The target was immunity protein 50 of a polymorphic toxin system from Janthinobacterium, or possibly one domain of it: MHVFSIGDTNFEVDVAKSRISLAARADGMREINIRIEADDDVFMRLTEDDDAPWSWALYPPSFILQGLLVAGADAAPVHMLAVDASCTEGECSLYMMDYHDVAELRLVELSSQRLALAGKVDFFGSSLPFAIDMPRMV

The starting design was a minibinder of 83 residues: SKREAFYRRMLAEMSPEEREKFRERTLAMLRKIIRKLREDEEGEDEEEKEEKIAILRFLIAELEEDPDLVMPIPGFVMENGLL

Modelled complex:
């Protein structure tokens, strides 16, 4: 089961277009880079109806977390109660109609077996829950 | 800009077939916005509506003329209150 949800909508993950990396750095930190893209066929079905909340979107959602820095051993699972600009060197964004910063982001788990994260995104003035929960297959 | 960099990366990763689908989606969205503006009976300013429609028709014409045009259209639409 792959979860890529924004509000009440599940977009499903495109595993082939998604990437997760966790690499050691010279400074003793680990650098996490995540790109999760939604499936285009699912997106097209969800946006087919002119009255659907996502009918204005041009492309499937794409979540990008770049340069997240964490301490610890390479093999250890990562759990973070808060991911924000103080612990990232790059972006933390959801791209859908435009880019949207993700707020209140928690990295519930990043391990050899699972990616789980949750947060919120502001979309047309509404604060929508945002979550990804998937097996580590990328 | 971050918006422009994202669109460039997205388009660069697309196949020619995927780019054509994206172009078709963009044109359909712009035409849908025009249709919705014309159907909006609660909008009171016809001059404002016509101004927005003219901008949208210009964007459509640019995209039809240059299928490789890189433009952050969703952001432009949002920033200018066209939606």
């Amino acid at each position: 089961m792959h979860v890529f949800s924004i509000g009440d909508t599940n977009f499903e993950v495109d595993v082939a277009k998604s990437r997760i990396s966790l690499a050691a750095r010279a400074d003793g930190m680990r650098e996490i880079n995540i790109r999760i893209e939604a499936d285009d066929d699912v997106f097209m079905r969800l946006t087919e109806d002119d009255d659907a909340p996502w009918s204005w979107a041009l492309y499937p959602p794409s979540f990008i977390l770049q340069g997240l820095l964490v301490a610890g051993a390479d093999a250890a699972p990562v759990h973070m109660l808060a991911v924000d600009a103080s612990c990232t060197e790059g972006e933390c964004s959801l791209y859908m109609m435009d880019y949207h910063d993700v707020a209140e982001l928690r990295l519930v788990e990043l391990s050899s077996q699972r990616l789980a994260l949750a947060g919120k995104v502001d979309f047309f003035g509404s604060s929508l829950p945002f979550a990804i929960d998937m097996p580590r297959m990328v | 800009s971050k918006r422009e960099a994202f669109y460039r990366r997205m388009l660069a990763e697309m196949s020619p077939e995927e780019r054509e689908k994206f172009r078709e989606r963009t044109l359909a969205m712009l035409r849908k916005i025009i249709r919705k503006l014309r159907e909006d009976e609660e909008g009171e300013d016809e001059e404002e509506k016509e101004e927005k429609i003219a901008i949208l028709r210009f964007l459509i014409a640019e995209l039809e003329e240059d299928p490789d045009l890189v433009m952050p259209i969703p952001g432009f639409v949002m920033e200018n209150g066209l939606l």

Let us begin with the site. At its center lay the target's loop residues W56, L58, Y59 and M97, a largely hydrophobic surface. The binder's first helix ran across strands carrying the target's I64, E91, S93, Y95 and Y99. Its second helix passed over the loop toward the target's acidic D40, D50 and D51, while its fourth helix and tail reached the same central surface.

Every structure and outcome here was computed, and none was confirmed by experiment. Each variant was built on the best design up to that point, the current lead, and compared with it.

## Variant 1: I33L

Modeling suggested that, upon the I33L change, the binder gained affinity for the target. Position 33 sat in the binder's second helix, near the target's W56, yet neither isoleucine nor leucine made a consistent contact with the target in this comparison. The addition came far away, where the binder's K2 settled against the target's Y95.

The contacts did little to explain the gain. Leucine generally suits a helix better than the beta-branched isoleucine, so it may have steadied the binder. I33L was carried forward.

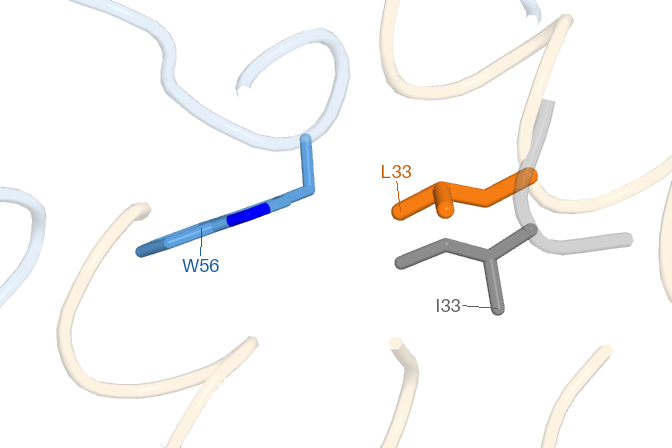
The I33L change near the target's W56, with the old side chain in gray, the new one in orange and target residues in blue. Dashes in these pictures mark polar contacts in a single prediction; the discussion ignores those that don't recur across predictions.

## Variant 2: R9K

The predicted interaction of the R9K variant was much weaker than that of the current lead. In the binder's first helix, R9 lay close to the target's R35, and lysine left that pairing of positive charges in place. Meanwhile, the binder's K2, F6 and F22 lost touch with the target's Y95, Y59 and L58, respectively.

We would usually call this change conservative. It may have disturbed how the helices sat, though the local contacts did not show why.

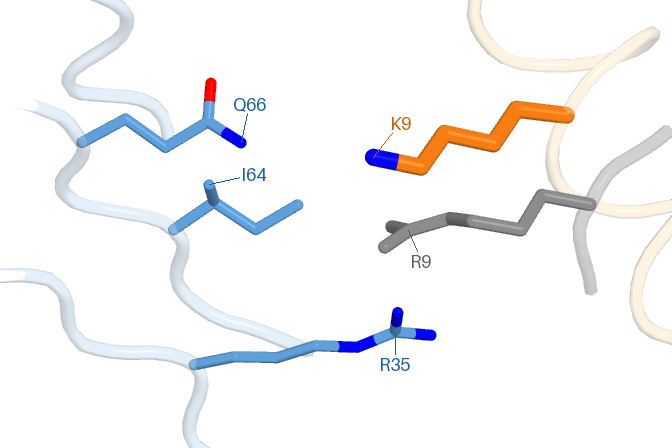
The R9K change beside the target's R35, I64 and Q66.

## Variant 3: R3L

R3L yielded a binder expected to grip the target more firmly than the current lead. Arginine at this first-helix position had formed a salt bridge with the target's D98. Leucine gave up that bridge but still rested against D98. In the second helix, the binder's K32 added hydrogen bonds to the target's S55 and D50 backbone, along with contact with W56, while the binder's P74, M78 and L83 each lost some packing.

The salt bridge was evidently dispensable. A moderately sized hydrophobic side chain may have suited the neighborhood of the target's Y95 and M97 better. R3L joined I33L in the current lead.

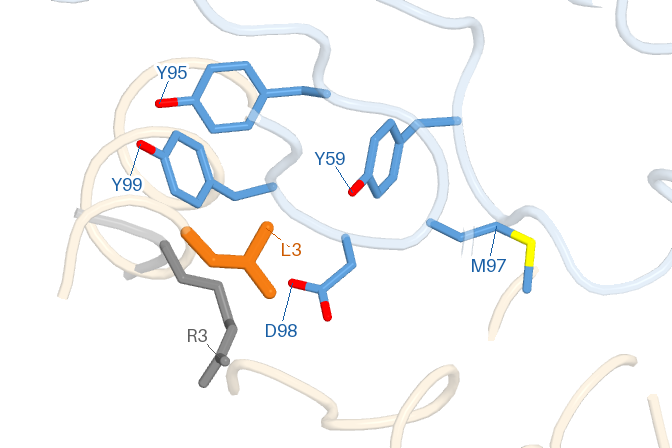
The R3L change among the target's Y59, Y95, M97, D98 and Y99.

## Variant 4: F22L

With F22L, the modeled affinity fell sharply. The binder's F22, in the second helix, leaned on the target's L58, and leucine did so too. Farther along that helix, however, M29 and K32 came away from the target's W56, and K32 lost its hydrogen bond to the D50 backbone. The binder's Y7 and P74 picked up contacts with the target's Y59 and L58.

Notice that keeping the same partner was not enough. The larger, flatter ring probably helped position the whole helix over the target's loop.

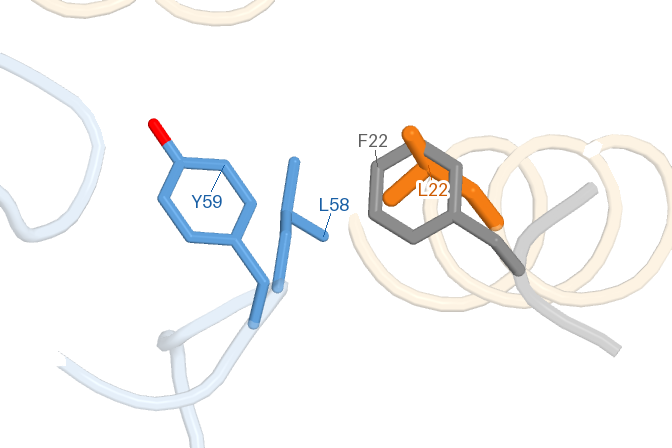
The F22L change next to the target's L58 and Y59.

## Variant 5: L82F

The computed interaction of the L82F variant lost strength against the current lead. In the binder's tail, L82 had nestled against the target's W56 and made a backbone hydrogen bond to it. Phenylalanine maintained neither. The binder's V77 also left W56, and its K36 lost a salt bridge with the target's D51, although P74 gained contact with the target's L58.

A backbone hydrogen bond depends on where the chain lies, so the bulkier ring probably displaced the tail.

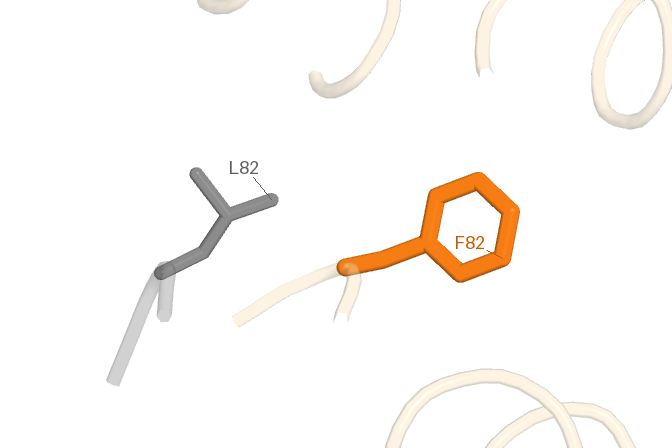
The L82F change, with the old binder laid onto the new pose and no target residue close enough to be drawn.

## Variant 6: L3F

L3F gave a binder predicted to hold the target far less firmly. Leucine had sat against the target's D98, but with phenylalanine the complex could not be placed reliably, leaving no new contacts to interpret.

Both flexible arginine and compact leucine had been accommodated here, so a rigid ring may have been the wrong shape for the space. The current lead kept L3.

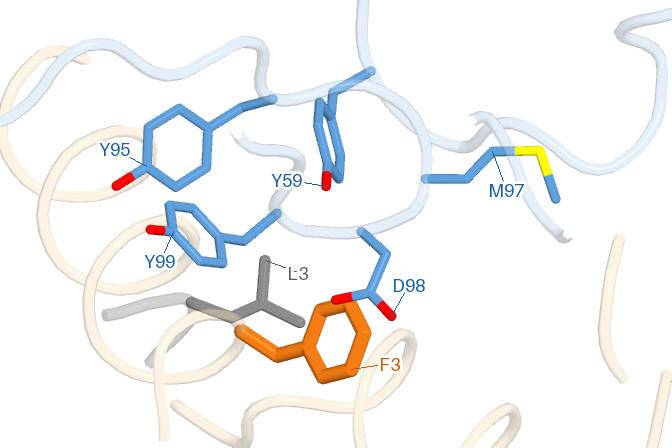
The L3F variant laid onto the earlier design's pose, with the target's Y59, Y95, M97, D98 and Y99.

## Variant 7: L82V

Modeling indicated that L82V cost the binder affinity. Like phenylalanine, valine lost both the packing and the backbone hydrogen bond with the target's W56. Again the binder's V77 left W56 and its K36 parted from the target's D51. The binder's F6 also lost the target's Y59, while L3 and M78 gained contacts with the target's Y95 and D98.

A larger and a smaller side chain had now produced similar losses, suggesting that leucine's particular shape helped seat the tail.

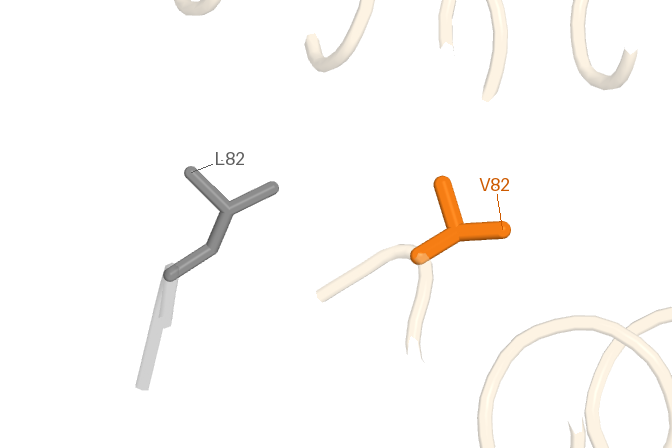
The L82V change, with the old binder laid onto the new pose and no target residue near enough to appear.

## Variant 8: R25N

The R25N variant's predicted interaction fell far below that of the current lead. From the binder's second helix, R25 stretched across the target's F43, M44 and L58; in the starting design it had also formed a salt bridge with the target's D40. With asparagine, no dependable arrangement of the complex emerged.

Arginine offers a long stem for packing and a charged tip. Short, neutral asparagine presumably could replace neither.

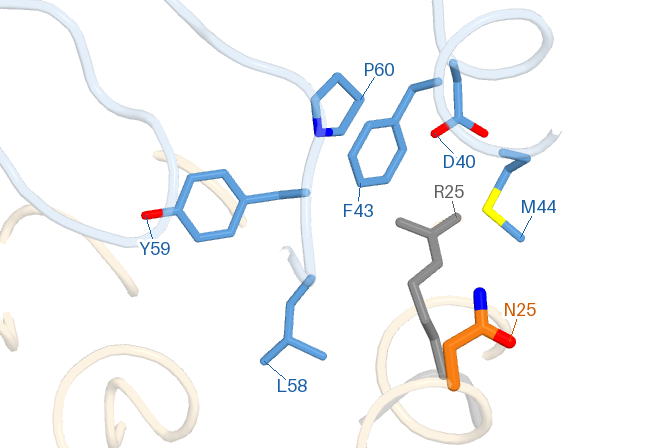
The R25N variant laid onto the earlier design's pose, with the target's D40, F43, M44, L58, Y59 and P60.

## Variant 9: L33R

L33R produced a binder with a much looser predicted grip. In the current lead, L33 now touched the target's W56, and arginine preserved that contact. The binder's K32 traded its hydrogen bond to the target's D50 backbone for a salt bridge with D50. The binder's R25 lost the target's L58 and K36 lost D51, although P74 and L83 gained packing.

One plausible reading is that position 33 supported the helix through hydrophobic packing, which a charged side chain unsettled.

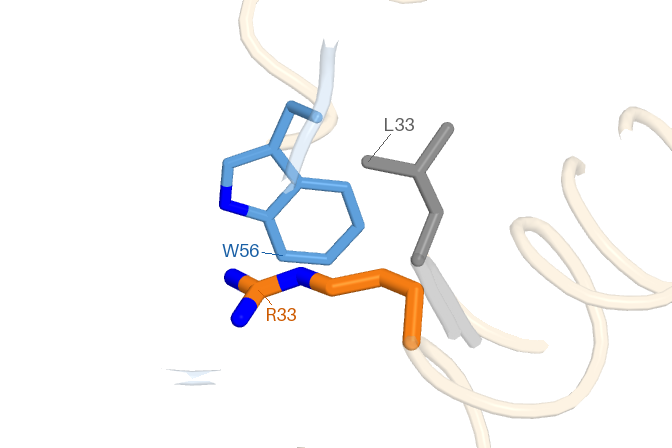
The L33R change beside the target's W56.

## Variant 10: K32P

Upon the K32P change, the binder lost a great deal of its modeled affinity. K32, in the second helix, had been well connected: it lay against the target's D50 and W56 and hydrogen-bonded to the backbones of D50 and S55, as well as to the S55 side chain. The proline variant had no trustworthy docked position.

Proline cannot donate those hydrogen bonds, and it also tends to break helices. Either could have contributed.

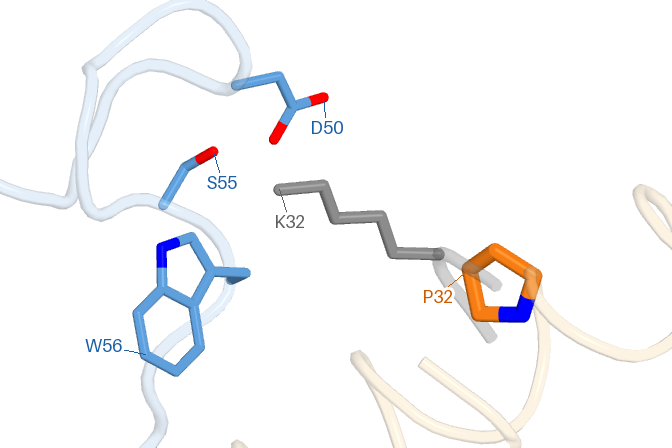
The K32P change near the target's D50, S55 and W56.

## Variant 11: K32Y

The computed interaction of the K32Y variant was also far weaker than that of the current lead, and its placement on the target was too uncertain to read.

Tyrosine fits into a helix much more readily than proline, so this result pointed toward the lysine side chain itself. A bulky neutral ring was probably a poor substitute for a flexible, positive donor beside the target's D50 and S55.

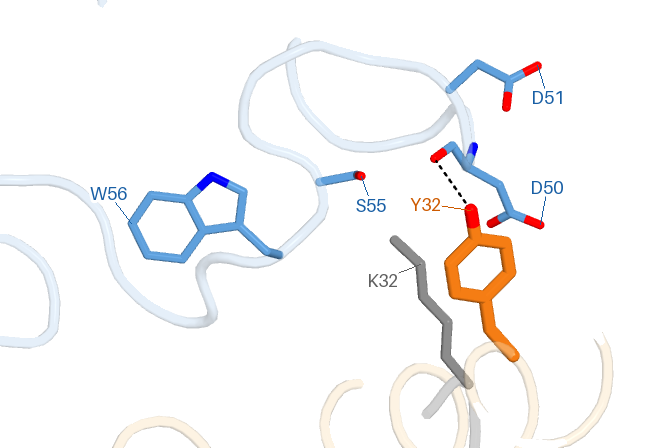
The K32Y change near the target's D50, D51, S55 and W56.

## Variant 12: R25V

R25V left the binder with a far weaker expected hold on the target. No reliable complex was obtained to compare with arginine's packing across the target's F43, M44 and L58.

Valine is hydrophobic, like those partners, but it is short, uncharged and less comfortable in a helix. As with asparagine, insufficient reach was a likely problem.

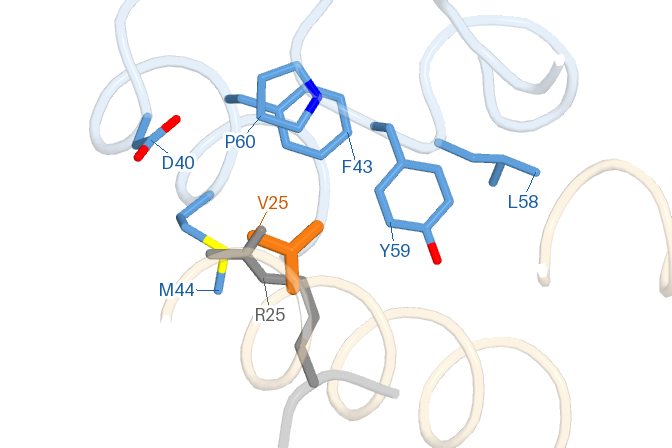
The R25V change near the target's D40, F43, M44, L58, Y59 and P60.

## Variant 13: P74R

Modeling suggested a large loss of affinity with P74R. Proline, in the binder's fourth helix, had rested on the target's M97. Arginine reached L58 and Y59 as well, and hydrogen-bonded to Y59 and the M97 backbone. The binder's Y7 also gained contact with the target's Y59.

But look at the neighbors: the binder's I73, V77 and M78 lost the target's L58, W56 and F124, respectively. The long side chain seemingly made its own contacts at the expense of the surrounding helix.

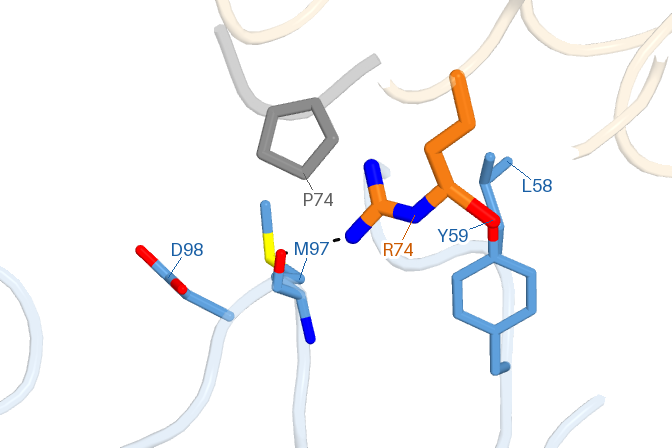
The P74R change, with the old binder laid onto the new pose, beside the target's L58, Y59, M97 and D98.

## Variant 14: M29F

The predicted interaction of the M29F variant gained strength over the current lead. Methionine, in the binder's second helix, had lain against the target's W56 and L58. Phenylalanine kept both and extended to M97. The binder's L3 also gained the target's Y95 and M97, and P74 gained Y59, while K32 gave up its W56 contact and some hydrogen bonding.

A broad nonpolar ring probably filled this hydrophobic patch more completely. M29F was carried forward with R3L and I33L.

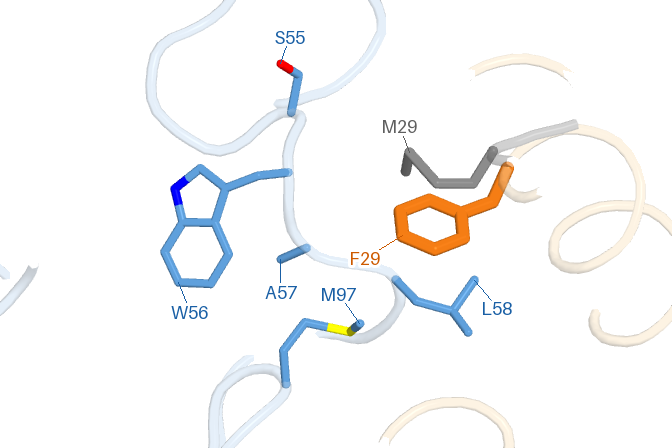
The M29F change among the target's S55, W56, A57, L58 and M97.

## Variant 15: R25L

R25L yielded a binder computed to grip much less firmly than the current lead. Here R25 formed a salt bridge with the target's D40 while lying along M44 and L58. With leucine, the binding arrangement again could not be resolved with confidence.

Leucine is hydrophobic and favors helices, so those qualities alone did not suffice. Together with asparagine and valine, it suggested a need for arginine's length, its charge, or both.

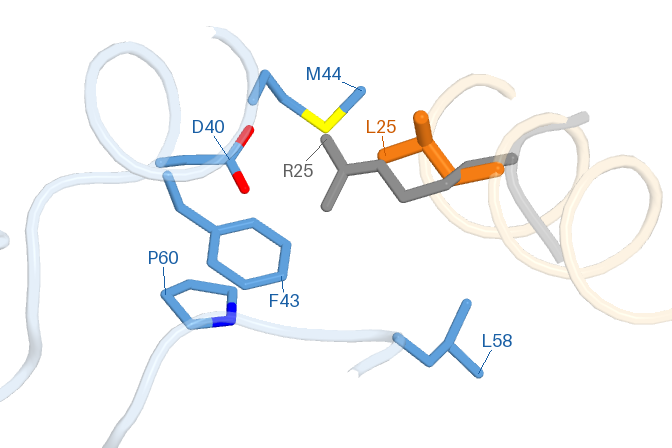
The R25L variant laid onto the earlier design's pose, with the target's D40, F43, M44, L58 and P60.

## Variant 16: F29Y

With F29Y, the binder's modeled affinity dropped steeply. Tyrosine still touched the target's W56 and L58 and added a hydrogen bond to the W56 backbone, but it lost M97. Far away, the binder's K2 lost its hold on the target's E91 and S93. The binder's K21 gained a salt bridge with the target's D40, and P74 gained contact with L58.

Satisfying the added hydroxyl may have pulled the ring out of place and shifted the binder.

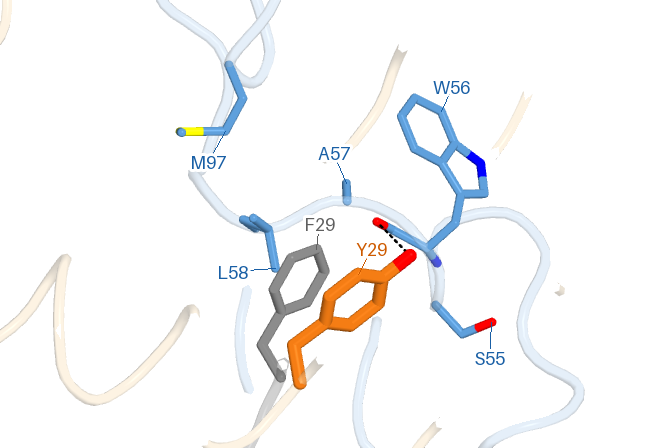
The F29Y change among the target's S55, W56, A57, L58 and M97.

## Variant 17: K2W

The K2W variant made a far weaker predicted interaction than the current lead. At the start of the binder's first helix, K2 had lain along the target's E91, Y95 and Y99, with a salt bridge to E91 and a hydrogen bond to S93. Tryptophan retained only Y95. The binder's L3 also lost the target's Y95 and M97, and F6 lost I64.

Lysine apparently anchored this end of the helix, offering its stem to the aromatic rings and its tip to the polar groups.

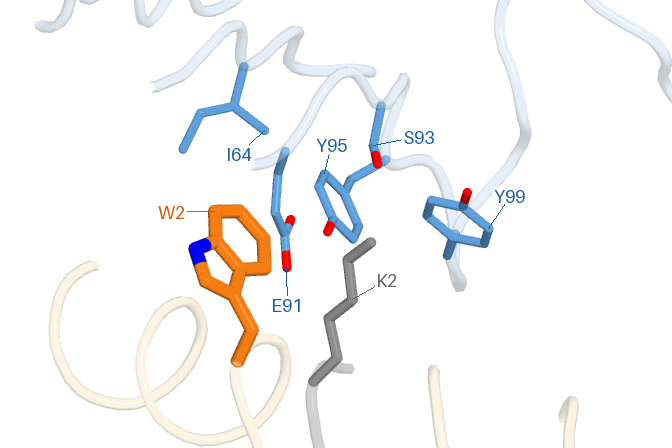
The K2W change beside the target's I64, E91, S93, Y95 and Y99.

## Variant 18: F29H

F29H gave a binder expected to hold the target much less firmly. Like tyrosine, histidine kept the target's W56 and L58, hydrogen-bonded to the W56 backbone and lost M97.

Methionine had also lacked the M97 contact, so that loss was unlikely to be the whole story. The patch seemed to disfavor polar groups, even when they found a hydrogen-bond partner.

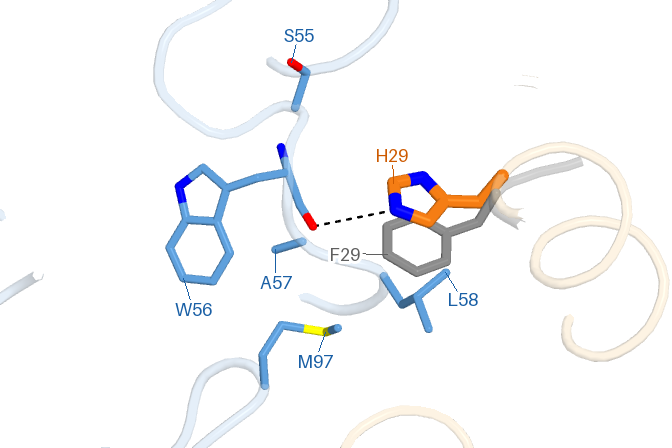
The F29H change among the target's S55, W56, A57, L58 and M97.

## Variant 19: K32R

Modeling suggested that the binder lost affinity upon K32R. Arginine preserved lysine's contact with the target's D50 and its hydrogen bond to the S55 backbone, and added a salt bridge with D50. Elsewhere, the binder's Y7 gained a hydrogen bond to the target's M97 backbone, while L3 lost contact with M97.

The contacts did not readily explain the decline. It was milder than with proline or tyrosine, consistent with positive charge helping here and lysine fitting best.

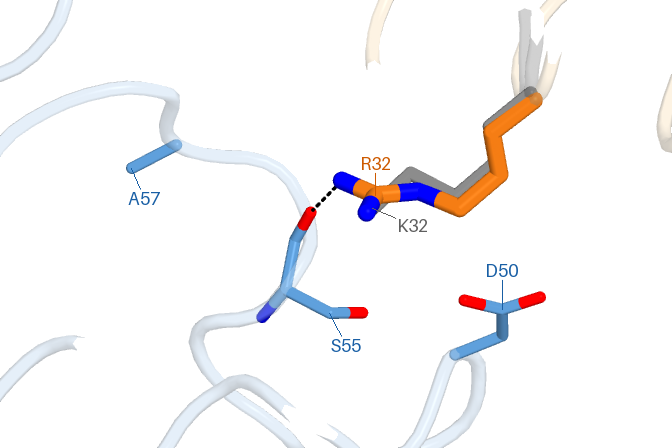
The K32R change beside the target's D50, S55 and A57.

## What the target wanted

The best design overall was R3L/M29F/I33L, with a confidently modeled interface and predicted binding far stronger than at the start: SKLEAFYRRMLAEMSPEEREKFRERTLAFLRKLIRKLREDEEGEDEEEKEEKIAILRFLIAELEEDPDLVMPIPGFVMENGLL

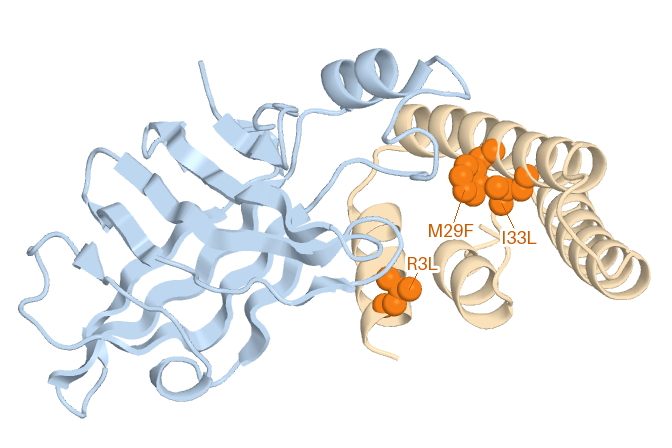
The whole final complex, with the target in pale blue, the binder in pale orange and the side chains that differ from the start as orange spheres.

So what should we take away? The predictions favored a nonpolar center, with the binder's F22 and F29 covering the target's L58, Y59, W56 and M97. They preferred leucine at binder positions 3, 33 and 82, although the last two had no steady target contact in the final model, and proline over arginine at 74. The binder's F6 also lay across the target's strands, but was never varied.

Around that center, they favored long, positive side chains on the binder: K2 for the target's E91 and S93, R25 for D40 and its hydrophobic neighbors, and K32 for D50 and S55. Arginine also fared better than lysine at binder position 9, for unclear reasons.

The predictions argued against polar rings at binder position 29, bulky rings at 2, 3 and 32, a smaller side chain at 22, short neutral ones at 25, proline at 32 and arginine at 33. Above all, they favored side chains that fitted while leaving their neighbors in place, and an extra hydrogen bond or salt bridge was no guarantee of stronger predicted binding.